Nanobody design against a gp53-like domain-containing protein from Phascolarctobacterium faecium

Target sequence: MVYKQWGYGNSESTQTFPIKFTNSVIGIYGSKRAINYEYTFAATSITNTNFFMSTRNAEGNSRVIACNWLAIGQ

Starting nanobody, numbered sequentially along the chain: QVQLAETGGGLVQPGGARTLSCAASESVLKYFSMGWYRQAPGKPRELVAEITTSGTTVYGDSLKGRFTISRDNAANTVNLQMNNLAPEDTALYYCNAFRNSDDYDTEYWGQGTQVTVSS

Folding the sequences together gives this model.
Amino acid sequence: MVYKQWGYGNSESTQTFPIKFTNSVIGIYGSKRAINYEYTFAATSITNTNFFMSTRNAEGNSRVIACNWLAIGQ
Amino acid sequence: QVQLAETGGGLVQPGGARTLSCAASESVLKYFSMGWYRQAPGKPRELVAEITTSGTTVYGDSLKGRFTISRDNAANTVNLQMNNLAPEDTALYYCNAFRNSDDYDTEYWGQGTQVTVSS
């Protein structure tokens, strides 16, 4: 069974899925809630319960940005 | 033009504590998220702590609960209490003010204050 879960939070921190995925996370997709051209959304350190939501520039510099995210998995 | 001035840096022994302070030239705390970021030589700038206009806080994962951000709207300052400092905390610490808008983001950085933890 494929689930869709979503959230809103501040980047540069761990986001917790509302429910645990029992198999695997297929993908995590997000958008910044700001017009910001320097920092890129990424989801890293993905587990069945959480992921690290990152917004960093090409040099690796971090910046906290509010983001919406969607996770798809099993 | 918002100007941010950091104070409180210096040399600290391992296990020590420090409070950094950031004074803003204008009343920015009402409309801006305020934060502390740090950069060690040869490394990218990383989040230390951020406090939003609503008071929500975000901390960098590597801090292990040792740091606390707070704001004083009356004094127009943002403070960072750092406890149990270790050599890996050695960095240039920057104050930041950030505001999202529908048209563009507004961001201000201080010049930074050096914190050095020596063995």
């Amino acid at each position: 069974m494929v689930y869709k879960q979503w959230g809103y939070g501040n980047s540069e921190s761990t986001q917790t899925f509302p429910i645990k995925f029992t198999n695997s996370v297929i993908g995590i997709y997000g958008s910044k809630r700001a017009i910001n051209y320097e920092y890129t959304f990424a989801a890293t350190s993905i587990t069945n319960t959480n992921f690290f939501m990152s917004t960093r520039n090409a040099e690796g510099n971090s910046r906290v940005i509010a983001c919406n995210w969607l996770a798809i998995g099993q | 033009q918002v100007q941010l001035a950091e104070t409180g840096g210096g040399l600290v022994q391992p296990g020590g504590a420090r409070t950094l302070s950031c004074a803003a030239s204008e009343s920015v705390l009402k409309y801006f998220s305020m934060g502390w970021y740090r950069q060690a030589p040869g490394k990218p700038r990383e989040l230390v702590a951020e406090i939003t206009t609503s008071g929500t806080t975000v901390y960098g994962d590597s801090l292990k609960g040792r740091f606390t951000i707070s704001r004083d709207n009356a004094a127009n300052t943002v403070n960072l209490q750092m406890n149990n400092l270790a050599p890996e905390d050695t960095a240039l610490y920057y104050c930041n003010a950030f505001r999202n808008s529908d048209d563009y983001d507004t961001e201000y950085w201080g010049q930074g204050t050096q914190v050095t933890v020596s063995s």

All structures and outcomes here were computed by structure prediction rather than measured, and real binding may differ.

Trial 1. The replacement p.Thr56Arg in CDR2 was predicted to impair binding. Thr56 had only grazed the target's Asn10, and with the longer, positively charged arginine the nanobody could not be placed reliably. So slight an original contact did not explain the loss.

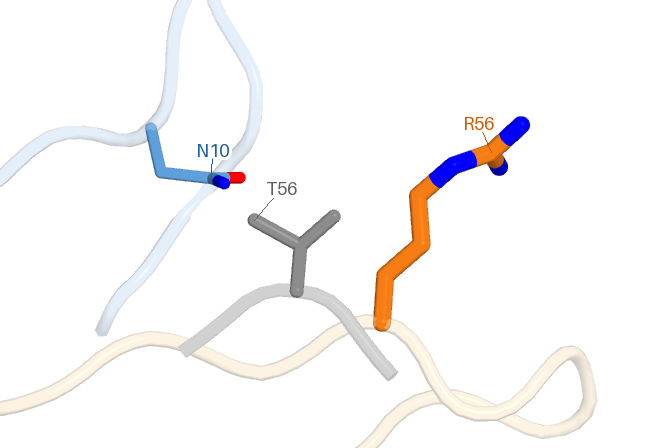
Close-up of p.Thr56Arg near Asn10, with the old side chain gray, the new one orange and target residues blue. Only one of the repeated predictions is pictured each time, with dashes for its possible hydrogen bonds; the text counts only contacts that most of the models share.

Trial 2. With p.Ser54Asp + p.Thr56Arg + p.Asn100Leu, predicted affinity decreased. In CDR2, Ser54 had no stable target contact and Thr56 almost none, while Asn100 in CDR3 had rested against the target's Ala34. The variant's position was uncertain. Since Arg56 had already been unfavorable alone, little could be learned about the other replacements.

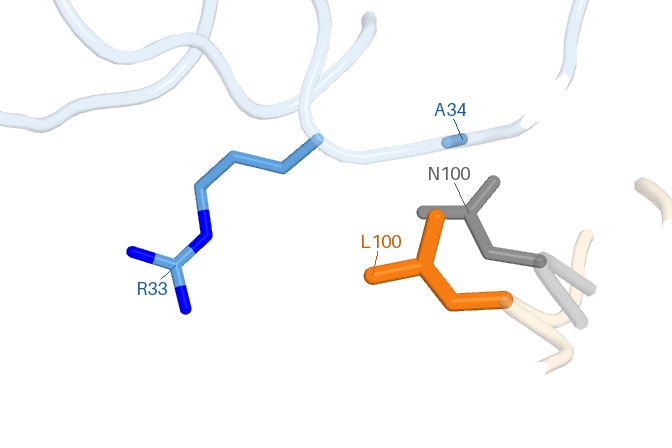
The replacement p.Asn100Leu with target residues Arg33 and Ala34.

Trial 3. The CDR3 charge reversal p.Asp102Arg underperformed in silico. Asp102 had just brushed the target's Ile35, and no dependable complex emerged with arginine. Added positive charge might have been unwelcome near a surface bearing the target's Arg33 and Arg63, though no contact showed this.

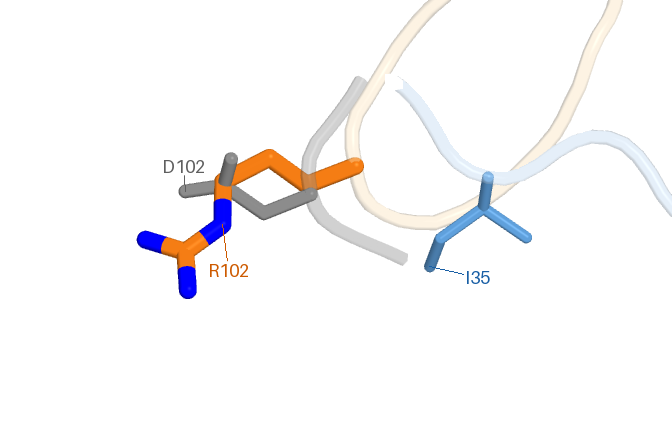
The replacement p.Asp102Arg with target residue Ile35.

Trial 4. Predicted affinity was far lower with p.Glu107Leu. This CDR3 glutamate had formed a salt bridge with the target's Arg63, which leucine cannot do, and the variant had no well-defined binding mode. The charge pair probably helped anchor the nanobody.

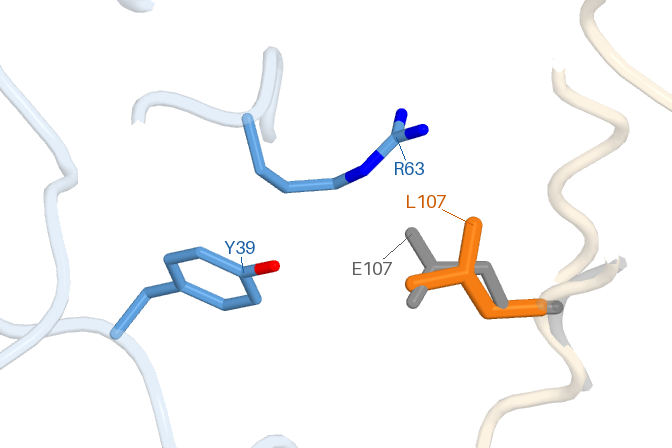
The p.Glu107Leu variant laid onto the earlier design's pose, with target residues Tyr39 and Arg63.

Trial 5. The p.Glu50Lys variant was predicted to bind much worse. Glu50 in CDR2 had paired with the target's Arg63 and lain against its Val64. The lysine variant could not be positioned with confidence, plausibly because like charges now repelled where opposite ones had attracted.

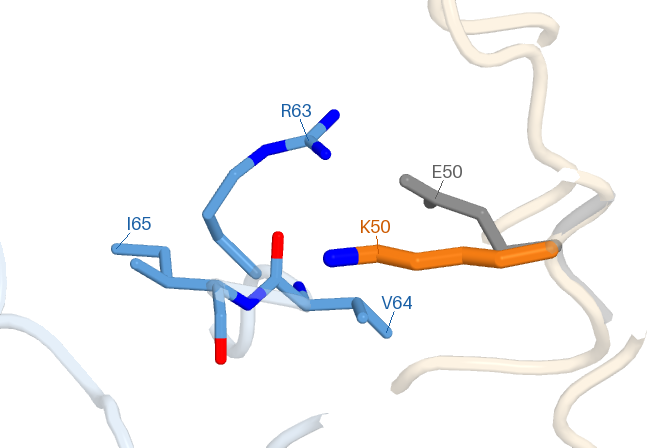
The p.Glu50Lys variant laid onto the earlier design's pose, with target residues Arg63, Val64 and Ile65.

Trial 6. In CDR3, p.Phe98Asp was predicted to improve binding and became the running best. Phenylalanine had leaned on the target's Arg63, whereas aspartate formed a salt bridge with it. Arg63 lost its hydrogen bonds to the binder's Tyr37 and Asn96 and its salt bridge to Glu50. Meanwhile, the binder's Asn100 gained contact with the target's Arg63 and Ile65 and a hydrogen bond to the Val64 backbone. The new charge pair and closer CDR3 fit apparently outweighed the losses.

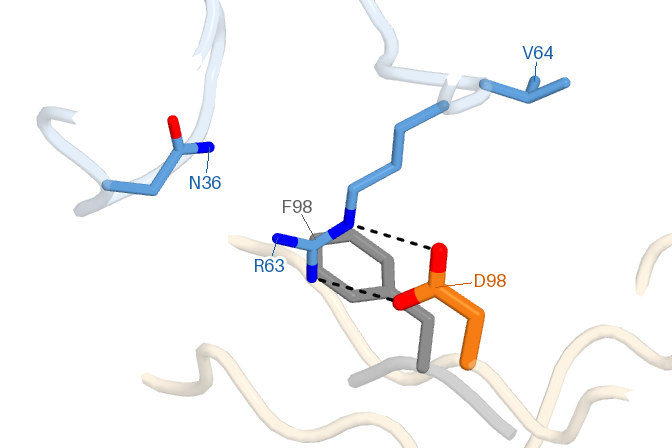
The replacement p.Phe98Asp with target residues Asn36, Arg63 and Val64.

Trial 7. Predicted affinity increased again with p.Glu50Met, which was carried forward alongside Asp98. Having lost its salt bridge, Glu50 had been left touching only the target's Val64, and methionine kept that contact. A nonpolar side chain probably suited the valine better than an unpaired carboxylate did.

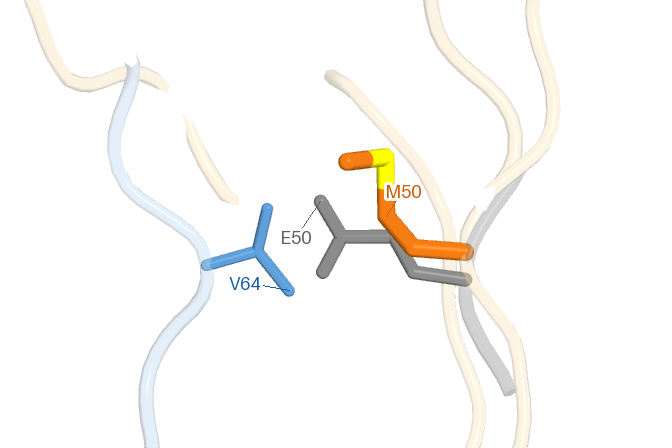
The replacement p.Glu50Met with target residue Val64.

Trial 8. At the same position, p.Met50Asp underperformed the running best in silico. Aspartate still touched the target's Val64 but made no salt bridge. In this background, returning an unpaired charge to a greasy contact was the likely cost.

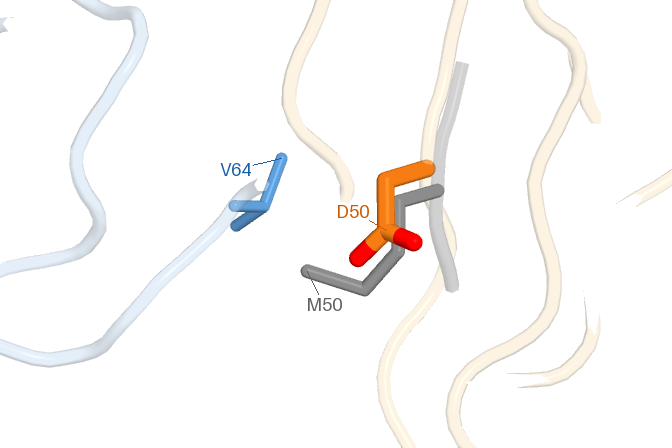
The replacement p.Met50Asp with target residue Val64.

Trial 9. The CDR3 replacement p.Asp105Leu was predicted to impair binding severely. Asp105 had contacted the target's Ile35 and Asn36 and, by this stage, formed a salt bridge with Arg63. Leucine lay against Ala34, Asn36, Arg63 and Ile65 instead. The backbone hydrogen bond to Ile35 moved from the binder's Ser101 to Asp103, and framework residues Arg45 and Leu47 gained backbone hydrogen bonds to the target's Ser62. These gains seemingly could not offset the lost charge pair in this version of the loop.

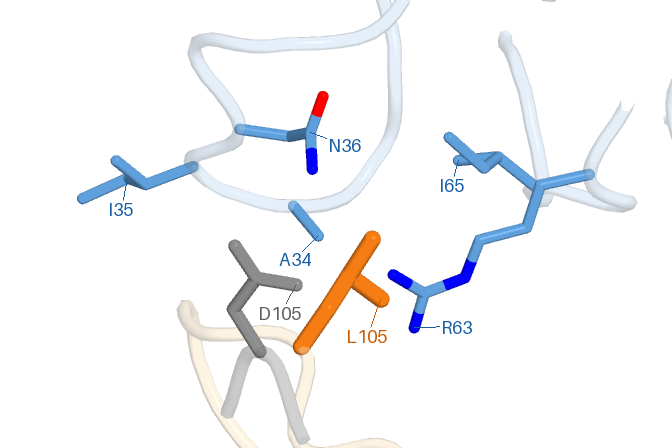
The replacement p.Asp105Leu with target residues Ala34, Ile35, Asn36, Arg63 and Ile65.

Trial 10. For p.Tyr59Lys + p.Asp98Asn + p.Arg99Tyr + p.Tyr104Leu, predicted affinity fell sharply. Position 59 in CDR2 and positions 99 and 104 in CDR3 only skimmed the target's Glu12, Arg63 and Ile35, respectively, before and after. Asn98 traded the salt bridge for hydrogen bonds to the target's Arg63 and Val64 backbone, while the binder's Asn100 lost its bond to that backbone. Neutralizing position 98 was a plausible cause, but it was not tested separately here.

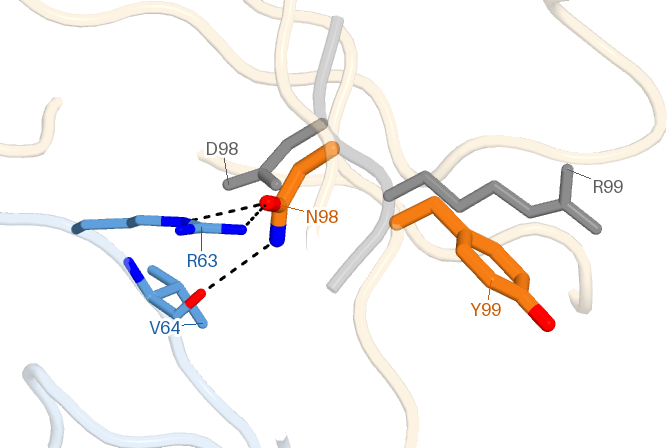
The replacements p.Asp98Asn + p.Arg99Tyr with target residues Arg63 and Val64.

Trial 11. The CDR3 combination p.Asn96Ser + p.Asn100Val + p.Asp105Leu outperformed the running best in silico and replaced it. Ser96 hydrogen-bonded to the target's Arg63, which Asn96 had stopped doing. Val100 kept only the Ala34 contact, giving up Arg63, Val64 and Ile65. Leu105 lacked the salt bridge but lay against the target's Asn36, Tyr39 and Ile65 and bonded backbone to backbone with Ile35, as the binder's Ser101 had previously done. Elsewhere, the binder's Arg45 gained hydrogen bonds to the target's Ser62, and Met50 reached Asn10. Leu105 had been very costly alone, so its new neighbors may have let the loop settle differently.

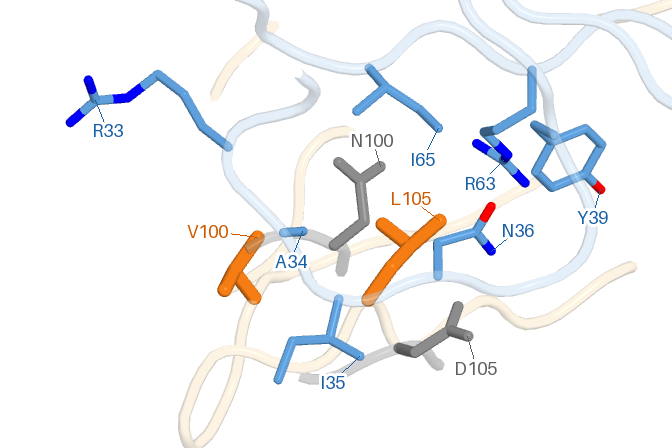
The replacements p.Asp105Leu + p.Asn100Val with target residues including Ala34, Ile35, Asn36, Tyr39 and Ile65.

Trial 12. The variant carrying p.Val58Arg + p.Tyr59Leu + p.Asp98Gln was predicted to bind far worse. In CDR2, Val58 had rested on the target's Asn10 and Tyr59 had grazed Glu12, while Asp98 had held its salt bridge with Arg63. No reliable arrangement was found for the variant. Either the bulky arginine or the lost negative charge could have contributed.

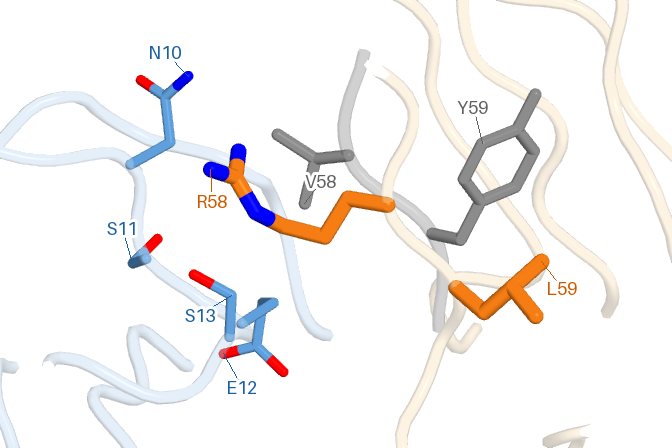
The replacements p.Val58Arg + p.Tyr59Leu with target residues Asn10, Ser11, Glu12 and Ser13.

Trial 13. On its own, p.Asp98Thr greatly decreased predicted affinity. Aspartate had both packed and paired with the target's Arg63, which the neutral threonine scarcely reached. In the framework, Tyr37 lost contact with the target's Ser62, and Arg45 lost hydrogen bonds to Tyr39 and the Ser62 backbone. In this background, the salt bridge appeared to steady the wider interface.

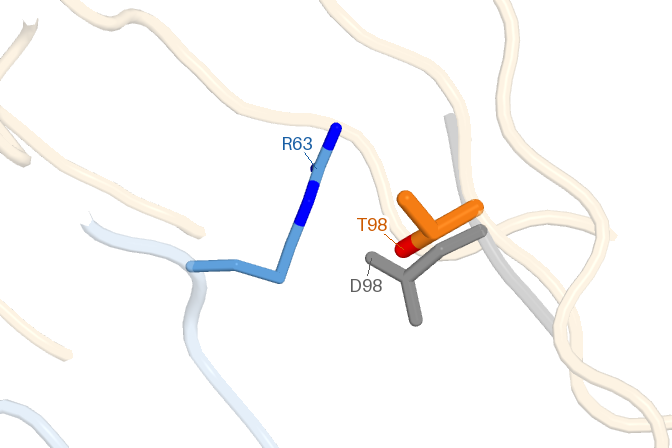
The replacement p.Asp98Thr with target residue Arg63.

Trial 14. Together, p.Tyr31Arg + p.Met50Asp + p.Asp98Thr + p.Tyr104Phe were predicted to improve binding, giving a new running best. Position 31 in CDR1 made no lasting target contact with either residue. Asp50 kept the target's Val64 but lost Asn10, Thr98 lay against Arg63 without a salt bridge, and Phe104 rested on Ile35 as tyrosine had. The binder's Tyr37 regained its hydrogen bond to Arg63, while Arg45 lost a backbone bond to the target's Ser62 and Leu47 left Glu12.

Asp50 and Thr98 had each been unfavorable alone, and the contacts did not clearly explain the reversal. Moving the negative charge from position 98 to 50 may have preserved the electrostatic balance around Arg63, but no replacement could be credited individually.

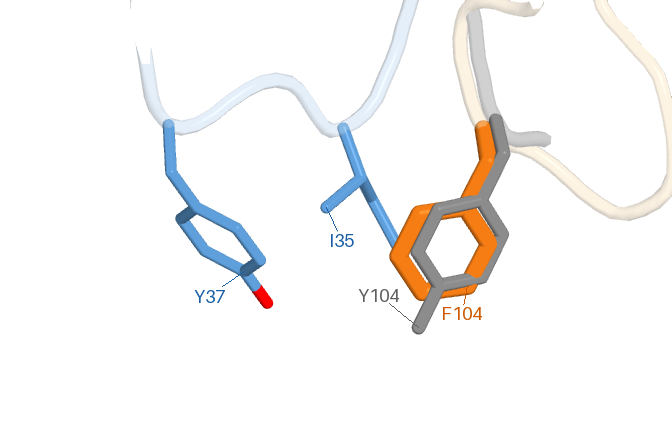
The replacement p.Tyr104Phe with target residues Ile35 and Tyr37.

Trial 15. Predicted affinity was much lower for p.Ser96Gln + p.Val100Trp + p.Phe104Tyr. The original CDR3 residues had hydrogen-bonded to the target's Arg63, touched Ala34 and rested on Ile35, respectively. All the replacements were larger, and the complex became uncertain, perhaps because the loop was crowded.

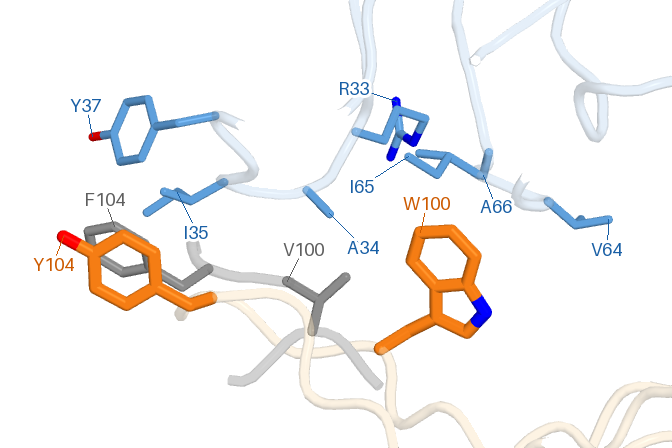
The replacements p.Val100Trp + p.Phe104Tyr with target residues including Ala34, Ile35, Tyr37 and Ile65.

Trial 16. Restoring starting residues through p.Asp50Glu + p.Thr98Phe + p.Phe104Tyr + p.Leu105Asp was predicted to impair binding. Glu50 added a salt bridge to the target's Arg63, and Phe98 touched Ile65 as well as Arg63, but Tyr104 drew back from Ile35. Asp105 hydrogen-bonded to the target's Ile35 and Asn36, giving up leucine's Ile65 contact and backbone pairing with Ile35. The binder's Asp103 also lost its backbone pairing and packing with Ile35, and Arg45 lost a bond to the Ser62 backbone. The new polar contacts apparently did not compensate for the altered grip on Ile35.

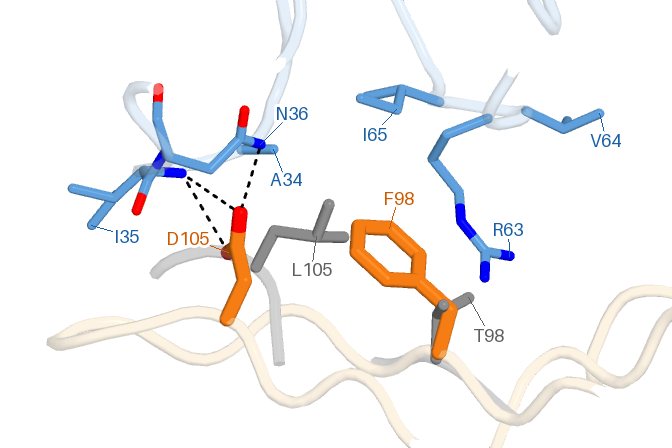
The replacements p.Leu105Asp + p.Thr98Phe with target residues including Ile35, Asn36, Arg63 and Ile65.

Trial 17. The set p.Thr52Val + p.Tyr59Ser + p.Ser96Leu + p.Thr98Val underperformed by a wide margin in silico. In CDR2, Thr52 and Tyr59 had made only glancing contact with the target's Asn10 and Glu12, while Ser96 and Thr98 had both engaged Arg63. The variant found no convincing placement. Surrounding a charged arginine with nonpolar leucine and valine was a possible cause.

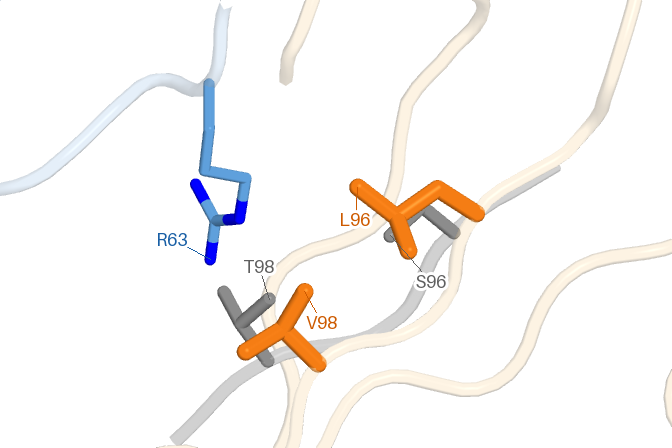
The replacements p.Ser96Leu + p.Thr98Val with target residue Arg63.

Trial 18. With the reversions p.Ser96Asn + p.Thr98Phe + p.Leu105Asp, predicted affinity decreased steeply. Asn96 kept the hydrogen bond to the target's Arg63 and Phe98 kept the packing against it. The binder's Asp50 even gained a salt bridge there, and Val58 reached the target's Val64. However, Asp105 touched Ala34 and bonded to the Ile35 backbone in place of leucine's backbone pairing and contacts with Asn36 and Ile65. As in trial 16, the binder's Asp103 let go of Ile35 and Arg45 lost a bond to Ser62, suggesting that these contacts mattered more than an extra salt bridge.

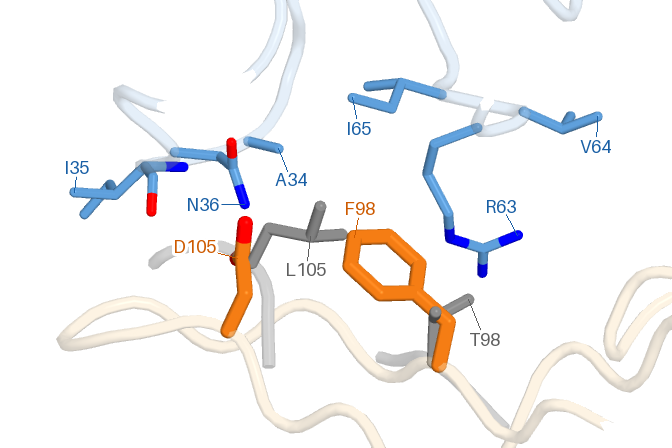
The replacements p.Leu105Asp + p.Thr98Phe with target residues including Ala34, Ile35, Asn36 and Arg63.

The best design overall came from trial 14. It had a confidently modelled interface and was predicted to bind far better than the starting nanobody, from which it differed by p.Tyr31Arg + p.Glu50Asp + p.Asn96Ser + p.Phe98Thr + p.Asn100Val + p.Tyr104Phe + p.Asp105Leu.

Final sequence: QVQLAETGGGLVQPGGARTLSCAASESVLKRFSMGWYRQAPGKPRELVADITTSGTTVYGDSLKGRFTISRDNAANTVNLQMNNLAPEDTALYYCSATRVSDDFLTEYWGQGTQVTVSS

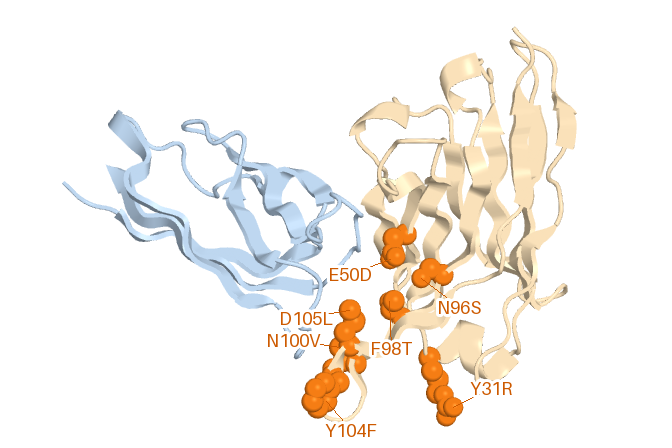
The whole final complex, with the target pale blue, the binder pale orange and side chains that differ from the start as orange spheres.

The predictions favored a binder built around the target's Arg63. In the final design, Glu107 supplied the salt bridge, Tyr37 and Ser96 supplied hydrogen bonds, and Thr98 and Trp109 packed against it. Framework residues Tyr37, Pro44, Arg45 and Leu47 held the target's loop from Gly60 to Val64 and were never varied. In CDR3, the favored arrangement paired the backbones of Asp103 and Leu105 with the target's Ile35, with nonpolar Val100 on Ala34, Phe104 on Ile35 and Leu105 on Ile65.

Positions 50 and 98 depended on context: the best-performing pairs were methionine with aspartate, and aspartate with threonine, each keeping a single acid. Leu105 was favored only once Ser96 and Val100 accompanied it. The predictions argued against removing the acid at 107, placing positive charge at 50, 56 or 102, and, less certainly, putting bulky residues at 96 and 100. They also favored testing replacements together, since several that lowered predicted affinity alone belonged to the best design.